The target is a DUF4286 domain-containing protein from Cyclobacteriaceae.

Target sequence: MIVYNITISVDRKIEGEFIRWMKDTYIPMVLNTGYFFDYRFLRLLNHPEEGEGVNFATQFYAETMEKMMGFENQQAHLVQEALEKRFQGEFVFFRSLLESVD

Starting nanobody sequence: QWQLVESGGGLVQAGGSLRLSCTASGFTISDYHFGWYRQTAGNEREWVAFIAIGGETDYADSVKGRFTISRDNAKNTVYLQMNSLKPEDTAVYYCAALRISIRGGRRDIYRYWGQGTPVTVSS

Computed backbone of the complex, before any changes:
Amino acid sequence: MIVYNITISVDRKIEGEFIRWMKDTYIPMVLNTGYFFDYRFLRLLNHPEEGEGVNFATQFYAETMEKMMGFENQQAHLVQEALEKRFQGEFVFFRSLLESVD
Amino acid sequence: QWQLVESGGGLVQAGGSLRLSCTASGFTISDYHFGWYRQTAGNEREWVAFIAIGGETDYADSVKGRFTISRDNAKNTVYLQMNSLKPEDTAVYYCAALRISIRGGRRDIYRYWGQGTPVTVSS
Repeated sequence: MIVYNITISVDRKIEGEFIRWMKDTYIPMVLNTGYFFDYRFLRLLNHPEEGEGVNFATQFYAETMEKMMGFENQQAHLVQEALEKRFQGEFVFFRSLLESVD
Repeated sequence: QWQLVESGGGLVQAGGSLRLSCTASGFTISDYHFGWYRQTAGNEREWVAFIAIGGETDYADSVKGRFTISRDNAKNTVYLQMNSLKPEDTAVYYCAALRISIRGGRRDIYRYWGQGTPVTVSS
């Protein structure tokens, strides 16, 4: 099992709009492609310094590395371009791949 | 009982247009996100277009500006308007419905696929 994790930092002023768009549009759009069978959308509970953004983890679960690579190769615009189109200049993100060790 | 049926495919010359329909039976489309996909023999399905419940849309770069996804909740139907067709658009076209339901901390993901409608674009 492969976890495609996207950590996203957004300005606190746009947090509500970001959460709504992620839930109503972005997450469904990624899931609809059929490369992932489940997801998690999580706020990081760190105690950030004043002025720091609010951090979220969006995790998409793929059964195999082949599925994960299929998404990356065929749907690249859903990773960066969709976020930039909607929130240009108001976010920073970091991607990581995780494998289940259970 | 629950199904998606694509229609409107066929043979068309390059530069022509087709409108595909995806009609649901057994459920109401108003609660579902929709995508269109296409597949050629020996390849994985390729994403083409997406429409959210709220109406926001997105498209693959290869079809942007030529294809338009839309929905008509009253007719329980999603459409793909395909203009300026090219031979490389030749494929079997599928629609897919997606709903995410969260109750009592349980997340259920409902996904339905149609059977496909073939489109052939001749040069």

All structures and binding effects described here are computed, not measured.

Q: What happens when the binder takes His33Pro in CDR1, Ala52Tyr in CDR2 and Arg107Gly in CDR3?

A: It is predicted to bind far more weakly, and no reliable pose emerges. In the starting design, His33 rests on target Pro28 and Ala52 grazes target Asp24 and Thr25. Arg107 forms a salt bridge with target Asp38 and a hydrogen bond to the backbone of target Tyr39. Glycine has no side chain to offer there, though any of the three substitutions could be responsible.

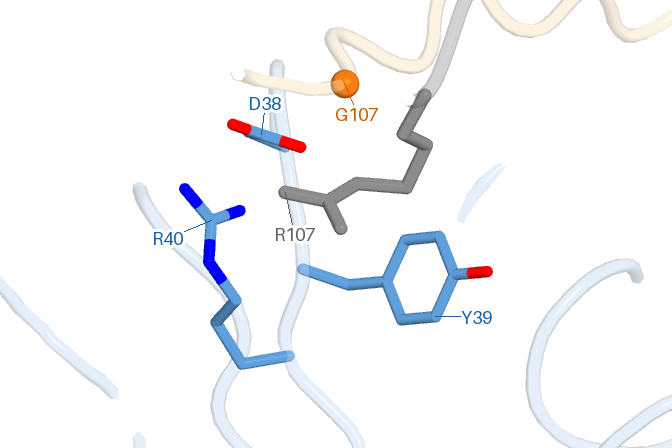
Arg107Gly is overlaid on the starting pose, with the old side chain in gray, the new residue in orange and target Asp38, Tyr39 and Arg40 in blue. In every panel, a dashed line is a polar contact in that particular model; some don't hold up in repeat predictions, and the text doesn't count them.

Q: How does Ile109Leu, in CDR3, affect the starting design?

A: Predicted binding becomes tighter. Isoleucine only brushes target Leu31 and Phe37 through Tyr39, whereas leucine settles against Leu31 and Phe37. Branching one carbon farther from the backbone probably fits this hydrophobic patch better. Elsewhere, binder Glu56 gains a salt bridge to target Arg86, and the binder's backbone gains a hydrogen bond to target Gln75 while losing one to Asn32. This variant becomes the parent sequence, the design on which further trials are built.

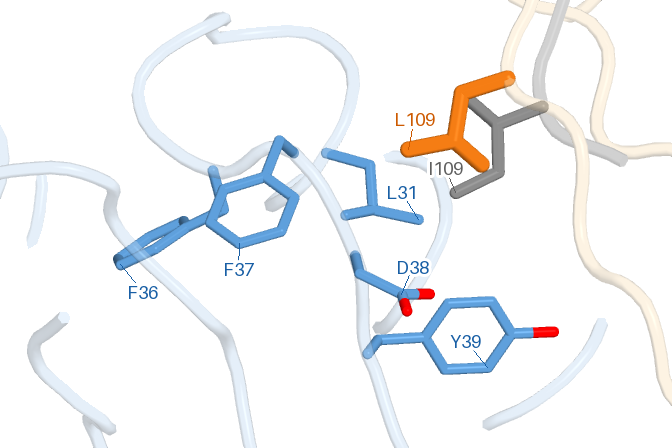
Ile109Leu is shown with target Leu31 and Phe36 through Tyr39.

Q: What follows from combining Ile100Leu, Leu109Thr and Arg111Glu in CDR3?

A: The variant is predicted to bind much more weakly and cannot be placed with confidence. In the parent sequence, Ile100 lies against target Pro28, Leu31 and Tyr39, and Arg111 hydrogen-bonds to the target backbone at Leu31 and Phe36. Glutamate cannot donate such bonds, and threonine offers less hydrophobic surface than Leu109, so several losses may add up.

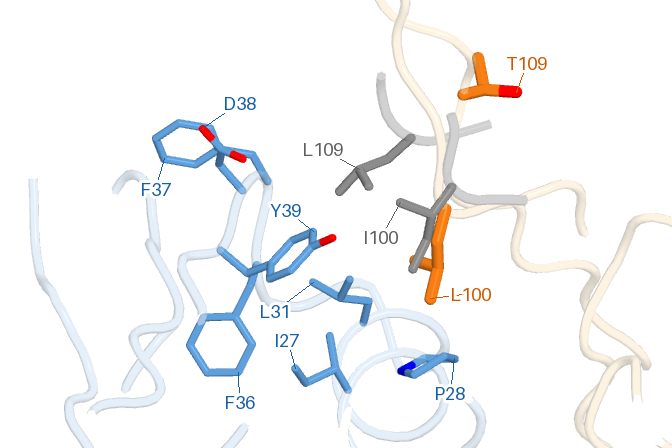
Ile100Leu and Leu109Thr are overlaid on the parent pose near target Pro28, Leu31, Phe37 and Tyr39.

Q: What does Leu98Met do on its own in CDR3?

A: It weakens predicted binding sharply. Leu98 nestles against target Pro28, Leu31 and Asn32. The longer, more flexible methionine may fit poorly in this particular arrangement of the interface, but without a trustworthy pose the cause stays uncertain.

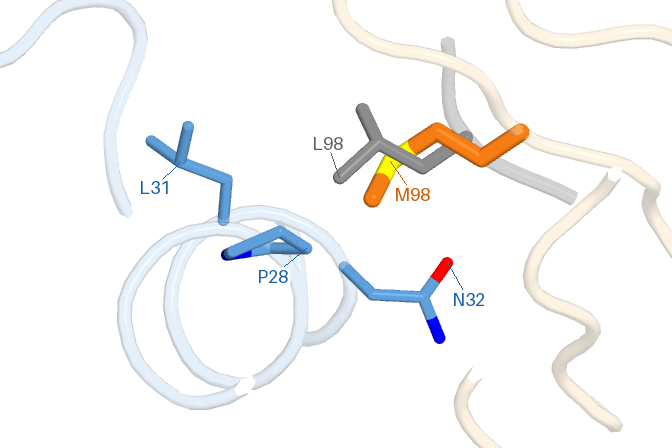
Leu98Met appears beside target Pro28, Leu31 and Asn32.

Q: How does the binder fare with Phe34Asn in CDR1 plus Ala97Phe and Arg107Val in CDR3?

A: Far weaker binding is predicted, with no dependable pose. Binder Phe34 and Ala97 hardly reach target Asn32, so their replacements may instead disturb the nanobody's own fold. Valine also cannot reproduce the salt bridge from Arg107 to target Asp38. The trial does not separate these effects.

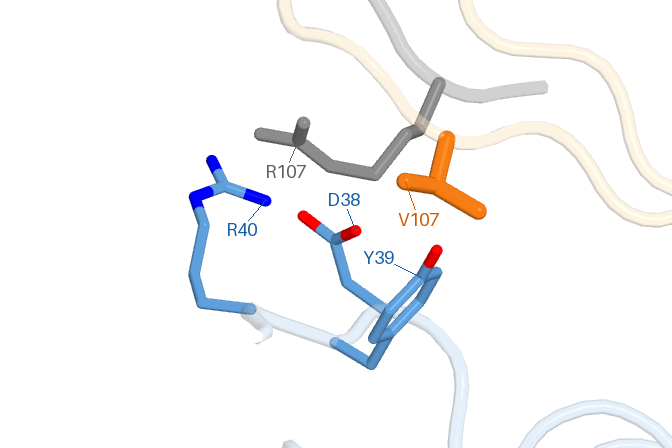
Arg107Val is shown with target Asp38, Tyr39 and Arg40.

Q: Does Asp58Asn, which removes a charge from CDR2, make a difference?

A: Yes, the variant is predicted to bind more weakly. In the parent sequence, Asp58 forms a salt bridge with target Lys85. The neutral asparagine leans on target Met29 instead, and the bridge from binder Glu56 to target Arg86 disappears too. The new contact apparently does not repay the lost charge pairing.

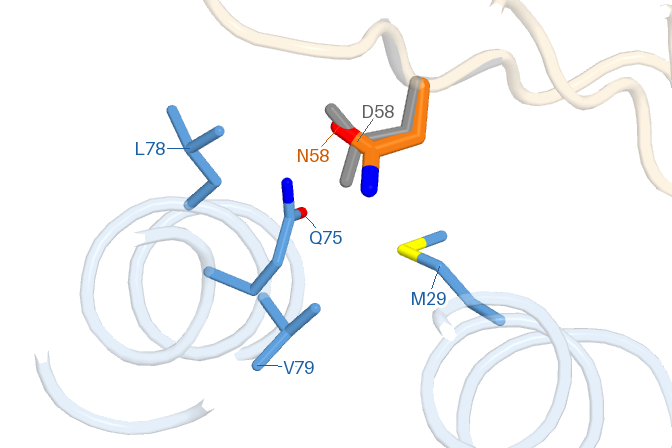
Asp58Asn is shown near target Met29, Gln75 and Leu78, with the earlier binder overlaid on the new pose.

Q: What is the effect of Arg111Gly in CDR3?

A: Predicted binding falls steeply, and the binder's position becomes uncertain. Arg111 lies against target Gly34 while bonding to the backbone of target Leu31 and Phe36. Because this substitution stands alone, it suggests that the parent sequence relies on that side chain, although glycine may also loosen the loop.

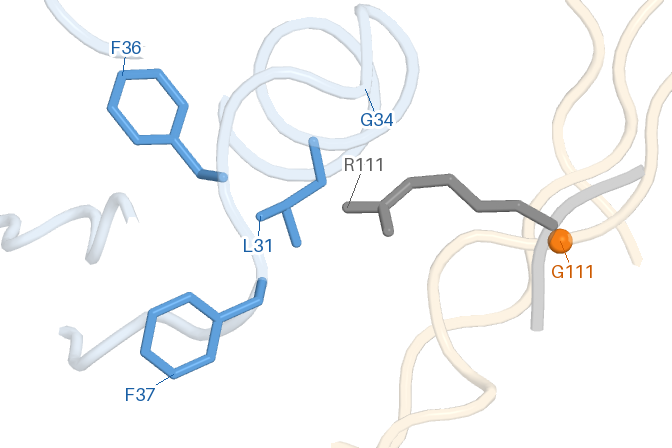
Arg111Gly appears with target Leu31, Gly34, Phe36 and Phe37.

Q: And if Arg111Leu is paired with Gly35His in CDR1?

A: This pair is predicted to bind far more weakly, with no convincing pose. Leucine has bulk but cannot make arginine's hydrogen bonds to the target backbone. Histidine adds a ring where Gly35 just reaches target Asn32, so crowding may contribute.

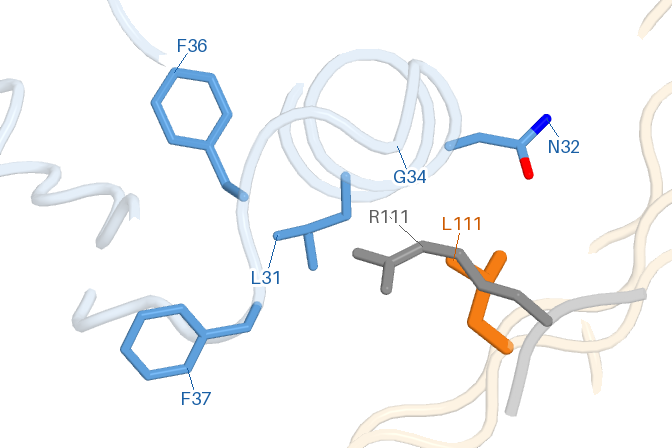
Arg111Leu is drawn beside target Leu31, Asn32, Gly34 and Phe36.

Q: What comes of Gly35Gln in CDR1 together with Ala96His and Leu98Met in CDR3?

A: The prediction is much weaker binding, without a settled pose. Binder Gly35 and Ala96 both skim target Asn32, where larger side chains may lack room. Leu98Met already harms this parent sequence alone, however, so the other two cannot be judged.

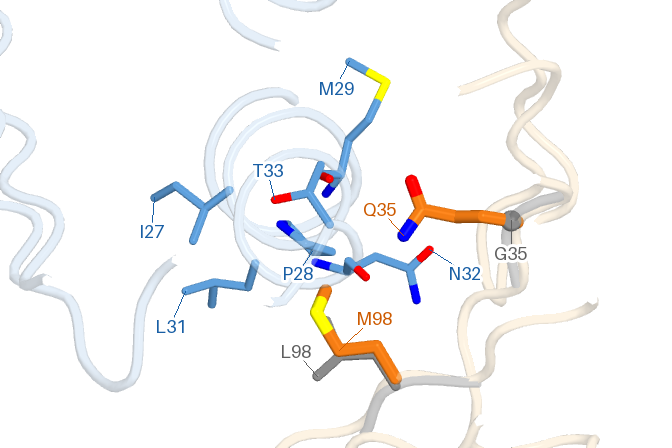
Leu98Met and Gly35Gln are overlaid on the parent pose near target Pro28, Leu31, Asn32 and Thr33.

Q: How do His33Met in CDR1 and Ile100Trp in CDR3 change things?

A: Together they greatly weaken predicted binding and leave no credible pose. Both original residues touch target Pro28, and Ile100 also meets target Leu31 and Tyr39. Tryptophan is hydrophobic but may be too large for that space, and losing the histidine ring could matter as well.

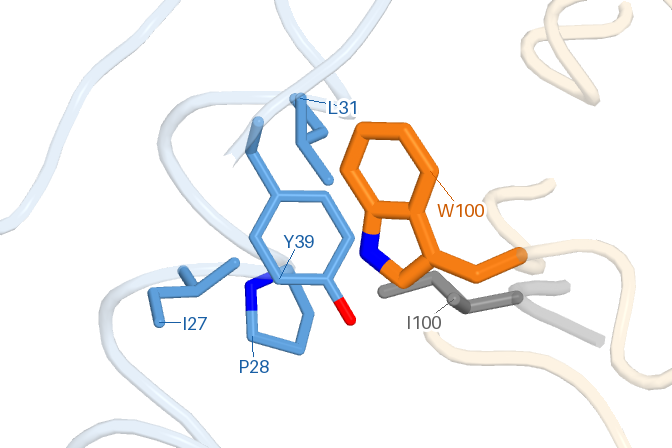
Ile100Trp is overlaid on the parent pose beside target Ile27, Pro28, Leu31 and Tyr39.

Q: What about Phe50Asn and Ala52Tyr in CDR2, with Ala96Tyr in CDR3?

A: The binder is predicted to bind far more weakly and has no reliable placement. Phe50 covers Thr25, Pro28, Met29 and Asn32 on a target helix, a surface that the small, polar asparagine is unlikely to span. The two tyrosines also add bulk where alanines only just meet the target.

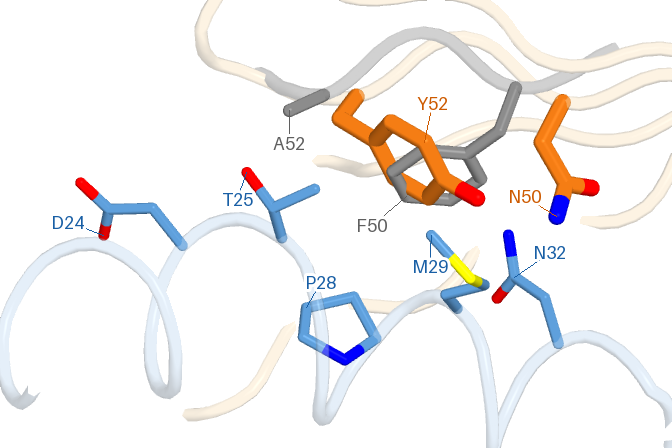
Phe50Asn and Ala52Tyr are shown with target Asp24, Thr25, Pro28, Met29 and Asn32.

Q: How does CDR3 respond to Leu109Pro?

A: A large drop in binding is predicted, and the pose is unresolved. Proline lacks leucine's reach toward target Leu31 and Phe37. It also restricts the backbone, so it may both remove packing and reshape the loop.

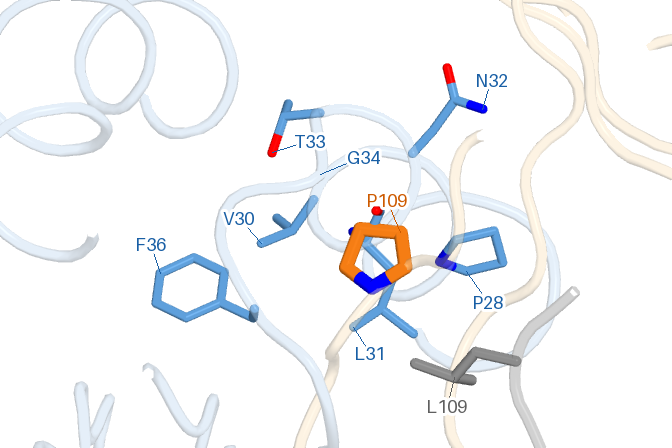
Leu109Pro is overlaid on the parent pose near target Pro28, Leu31, Asn32 and Phe36.

Q: What results from His33Ile in CDR1 with Ile100Tyr and Arg107His in CDR3?

A: This variant is predicted to bind much more weakly, with no clear pose. It alters both the packing around target Pro28 and the salt bridge to target Asp38. Tyrosine may be too bulky at binder position 100, and histidine is shorter than arginine and mostly uncharged, but neither is tested alone.

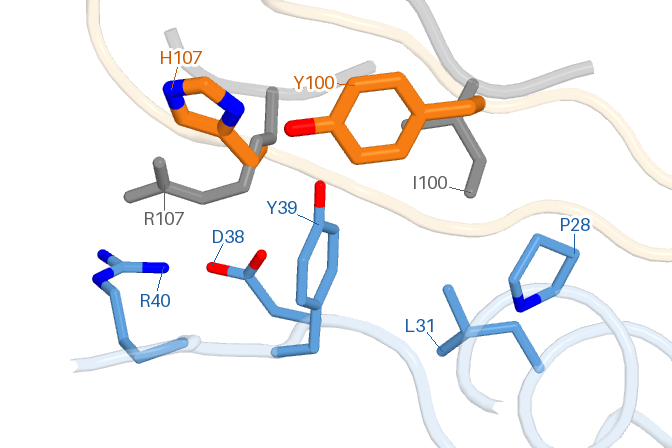
Ile100Tyr and Arg107His are overlaid on the parent pose beside target Pro28, Leu31, Asp38, Tyr39 and Arg40.

Q: Where do Asp58Leu in CDR2 and Leu98Asn and Arg111Tyr in CDR3 lead?

A: They lead to weaker predicted binding, in a shifted pose. Leu58 gives up the salt bridge to target Lys85 for contact with target Met29 and Leu78, and Asn98 hydrogen-bonds to target Asn32. Tyr111 only grazes target Leu31 and Asn32, without arginine's bonds. In the binder's framework, Tyr37 lets go of target Thr33 as Trp47 moves onto it. The losses seem to outweigh the gains, and the parent sequence stays.

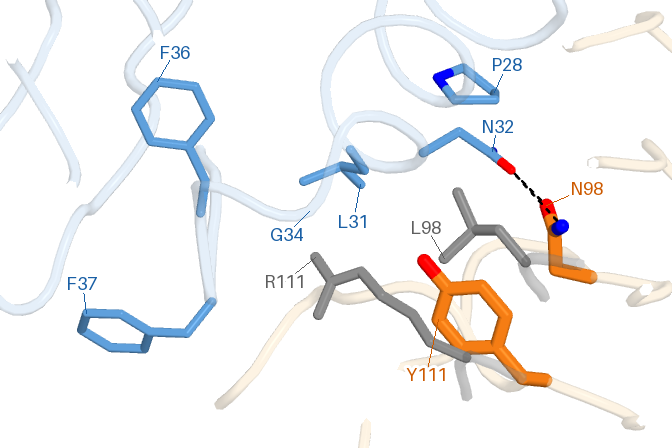
Arg111Tyr and Leu98Asn appear with target Pro28, Leu31, Asn32 and Phe36.

Q: What if Leu98Asn comes with Tyr110Glu, also in CDR3?

A: This variant is predicted to bind more tightly and becomes the parent sequence. Where leucine offers only packing, Asn98 hydrogen-bonds to target Asn32 and the backbone of target Pro28, so an amide plausibly suits this partly polar spot. Binder position 110 has no lasting target contact before or after, though it could act indirectly. Meanwhile, Leu109 moves from target Phe37 to Tyr39, and Arg111 loses its bonds to the target backbone, which suggests they are not always essential.

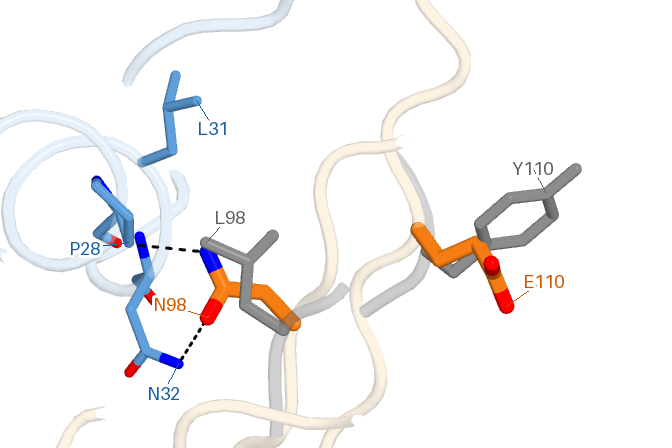
Leu98Asn and Tyr110Glu are shown with target Pro28, Leu31 and Asn32.

Q: What does adding a hydroxyl through Phe50Tyr do in CDR2?

A: Predicted binding becomes far weaker, and no dependable pose remains. Phe50 presses against target Pro28, Met29 and Asn32. The hydroxyl may clash there or be buried without a hydrogen-bonding partner.

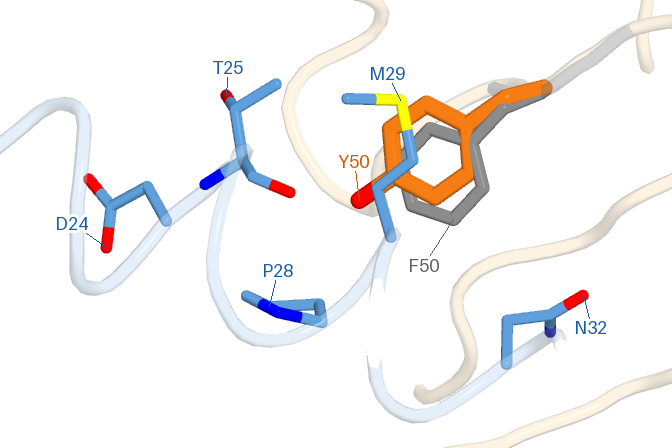
Phe50Tyr is overlaid on the parent pose near target Thr25, Pro28, Met29 and Asn32.

Q: How does the binder do with Tyr32Phe in CDR1, Asp58Phe in CDR2 and Asn98Met in CDR3?

A: It is predicted to bind more tightly, and all three substitutions are kept. In this parent sequence Asp58 has no salt bridge and merely brushes target Met29 and Ala82, whereas Phe58 lies against both and against target Thr25. The pose shifts: binder Trp47 gains packing with target Met29, Asn32 and Gln75, while binder Tyr37 loses hydrogen bonds to the target backbone.

Binder position 32 has no steady contact either way, and Met98 gives up asparagine's bonds and scarcely meets target Asn32. The ring at 58 is therefore the likeliest contributor, though no trial isolates it. The changed setting may explain why methionine at 98, so costly earlier, is now tolerated.

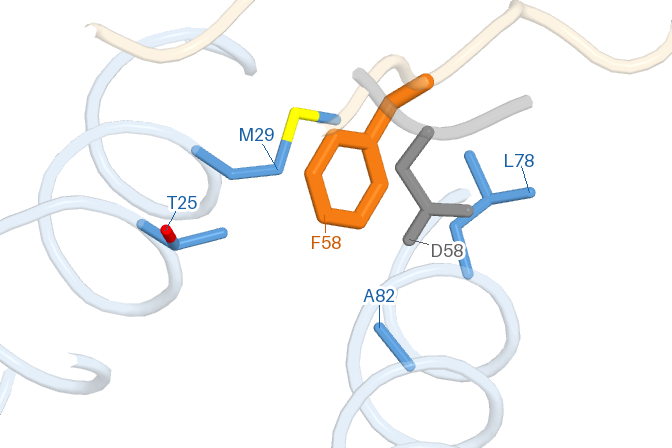
Asp58Phe is shown with target Thr25, Met29, Leu78 and Ala82.

This is the best design overall, predicted to bind far more tightly than the start through a confidently modelled interface. Relative to the start, it carries Tyr32Phe, Asp58Phe, Leu98Met, Ile109Leu and Tyr110Glu.

Final sequence: QWQLVESGGGLVQAGGSLRLSCTASGFTISDFHFGWYRQTAGNEREWVAFIAIGGETFYADSVKGRFTISRDNAKNTVYLQMNSLKPEDTAVYYCAAMRISIRGGRRDLERYWGQGTPVTVSS

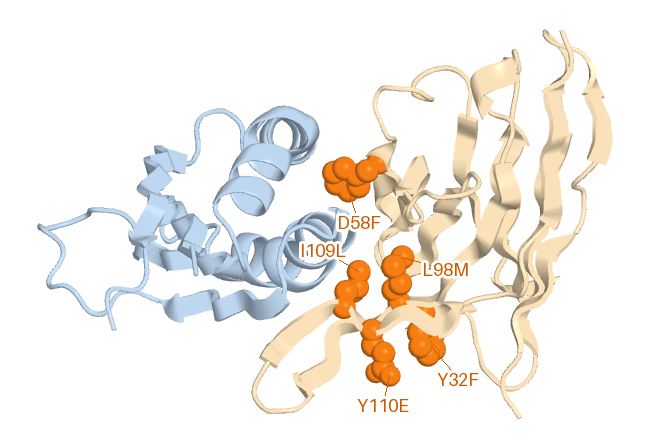
The final complex shows the target in pale blue, the binder in pale orange and the side chains that differ from the start as orange spheres.

The predictions favor a binder that covers the target helix from Thr25 to Thr33 with closely fitted, mostly hydrophobic side chains. Binder Trp47, Phe50 and Phe58 surround target Met29, while binder His33, Ile100 and Leu109 gather around target Pro28, the latter two also reaching Leu31. Single substitutions support phenylalanine over tyrosine at binder position 50, leucine over isoleucine or proline at 109, and arginine over glycine at 111, where it bonds to the target backbone in the final design. Keeping Arg107 beside target Asp38 and Tyr39 also looks favorable, though only combined substitutions test it.

Binder positions 58 and 98 depend on context. At 58, the predictions favor a salt-bridging aspartate or a well-packed ring, while 98 accepts leucine or asparagine, and methionine only in the final setting. They disfavor proline at 109 and a hydroxyl at 50 and, less certainly, large rings at 100 or added bulk at the small binder positions 35, 52, 96 and 97.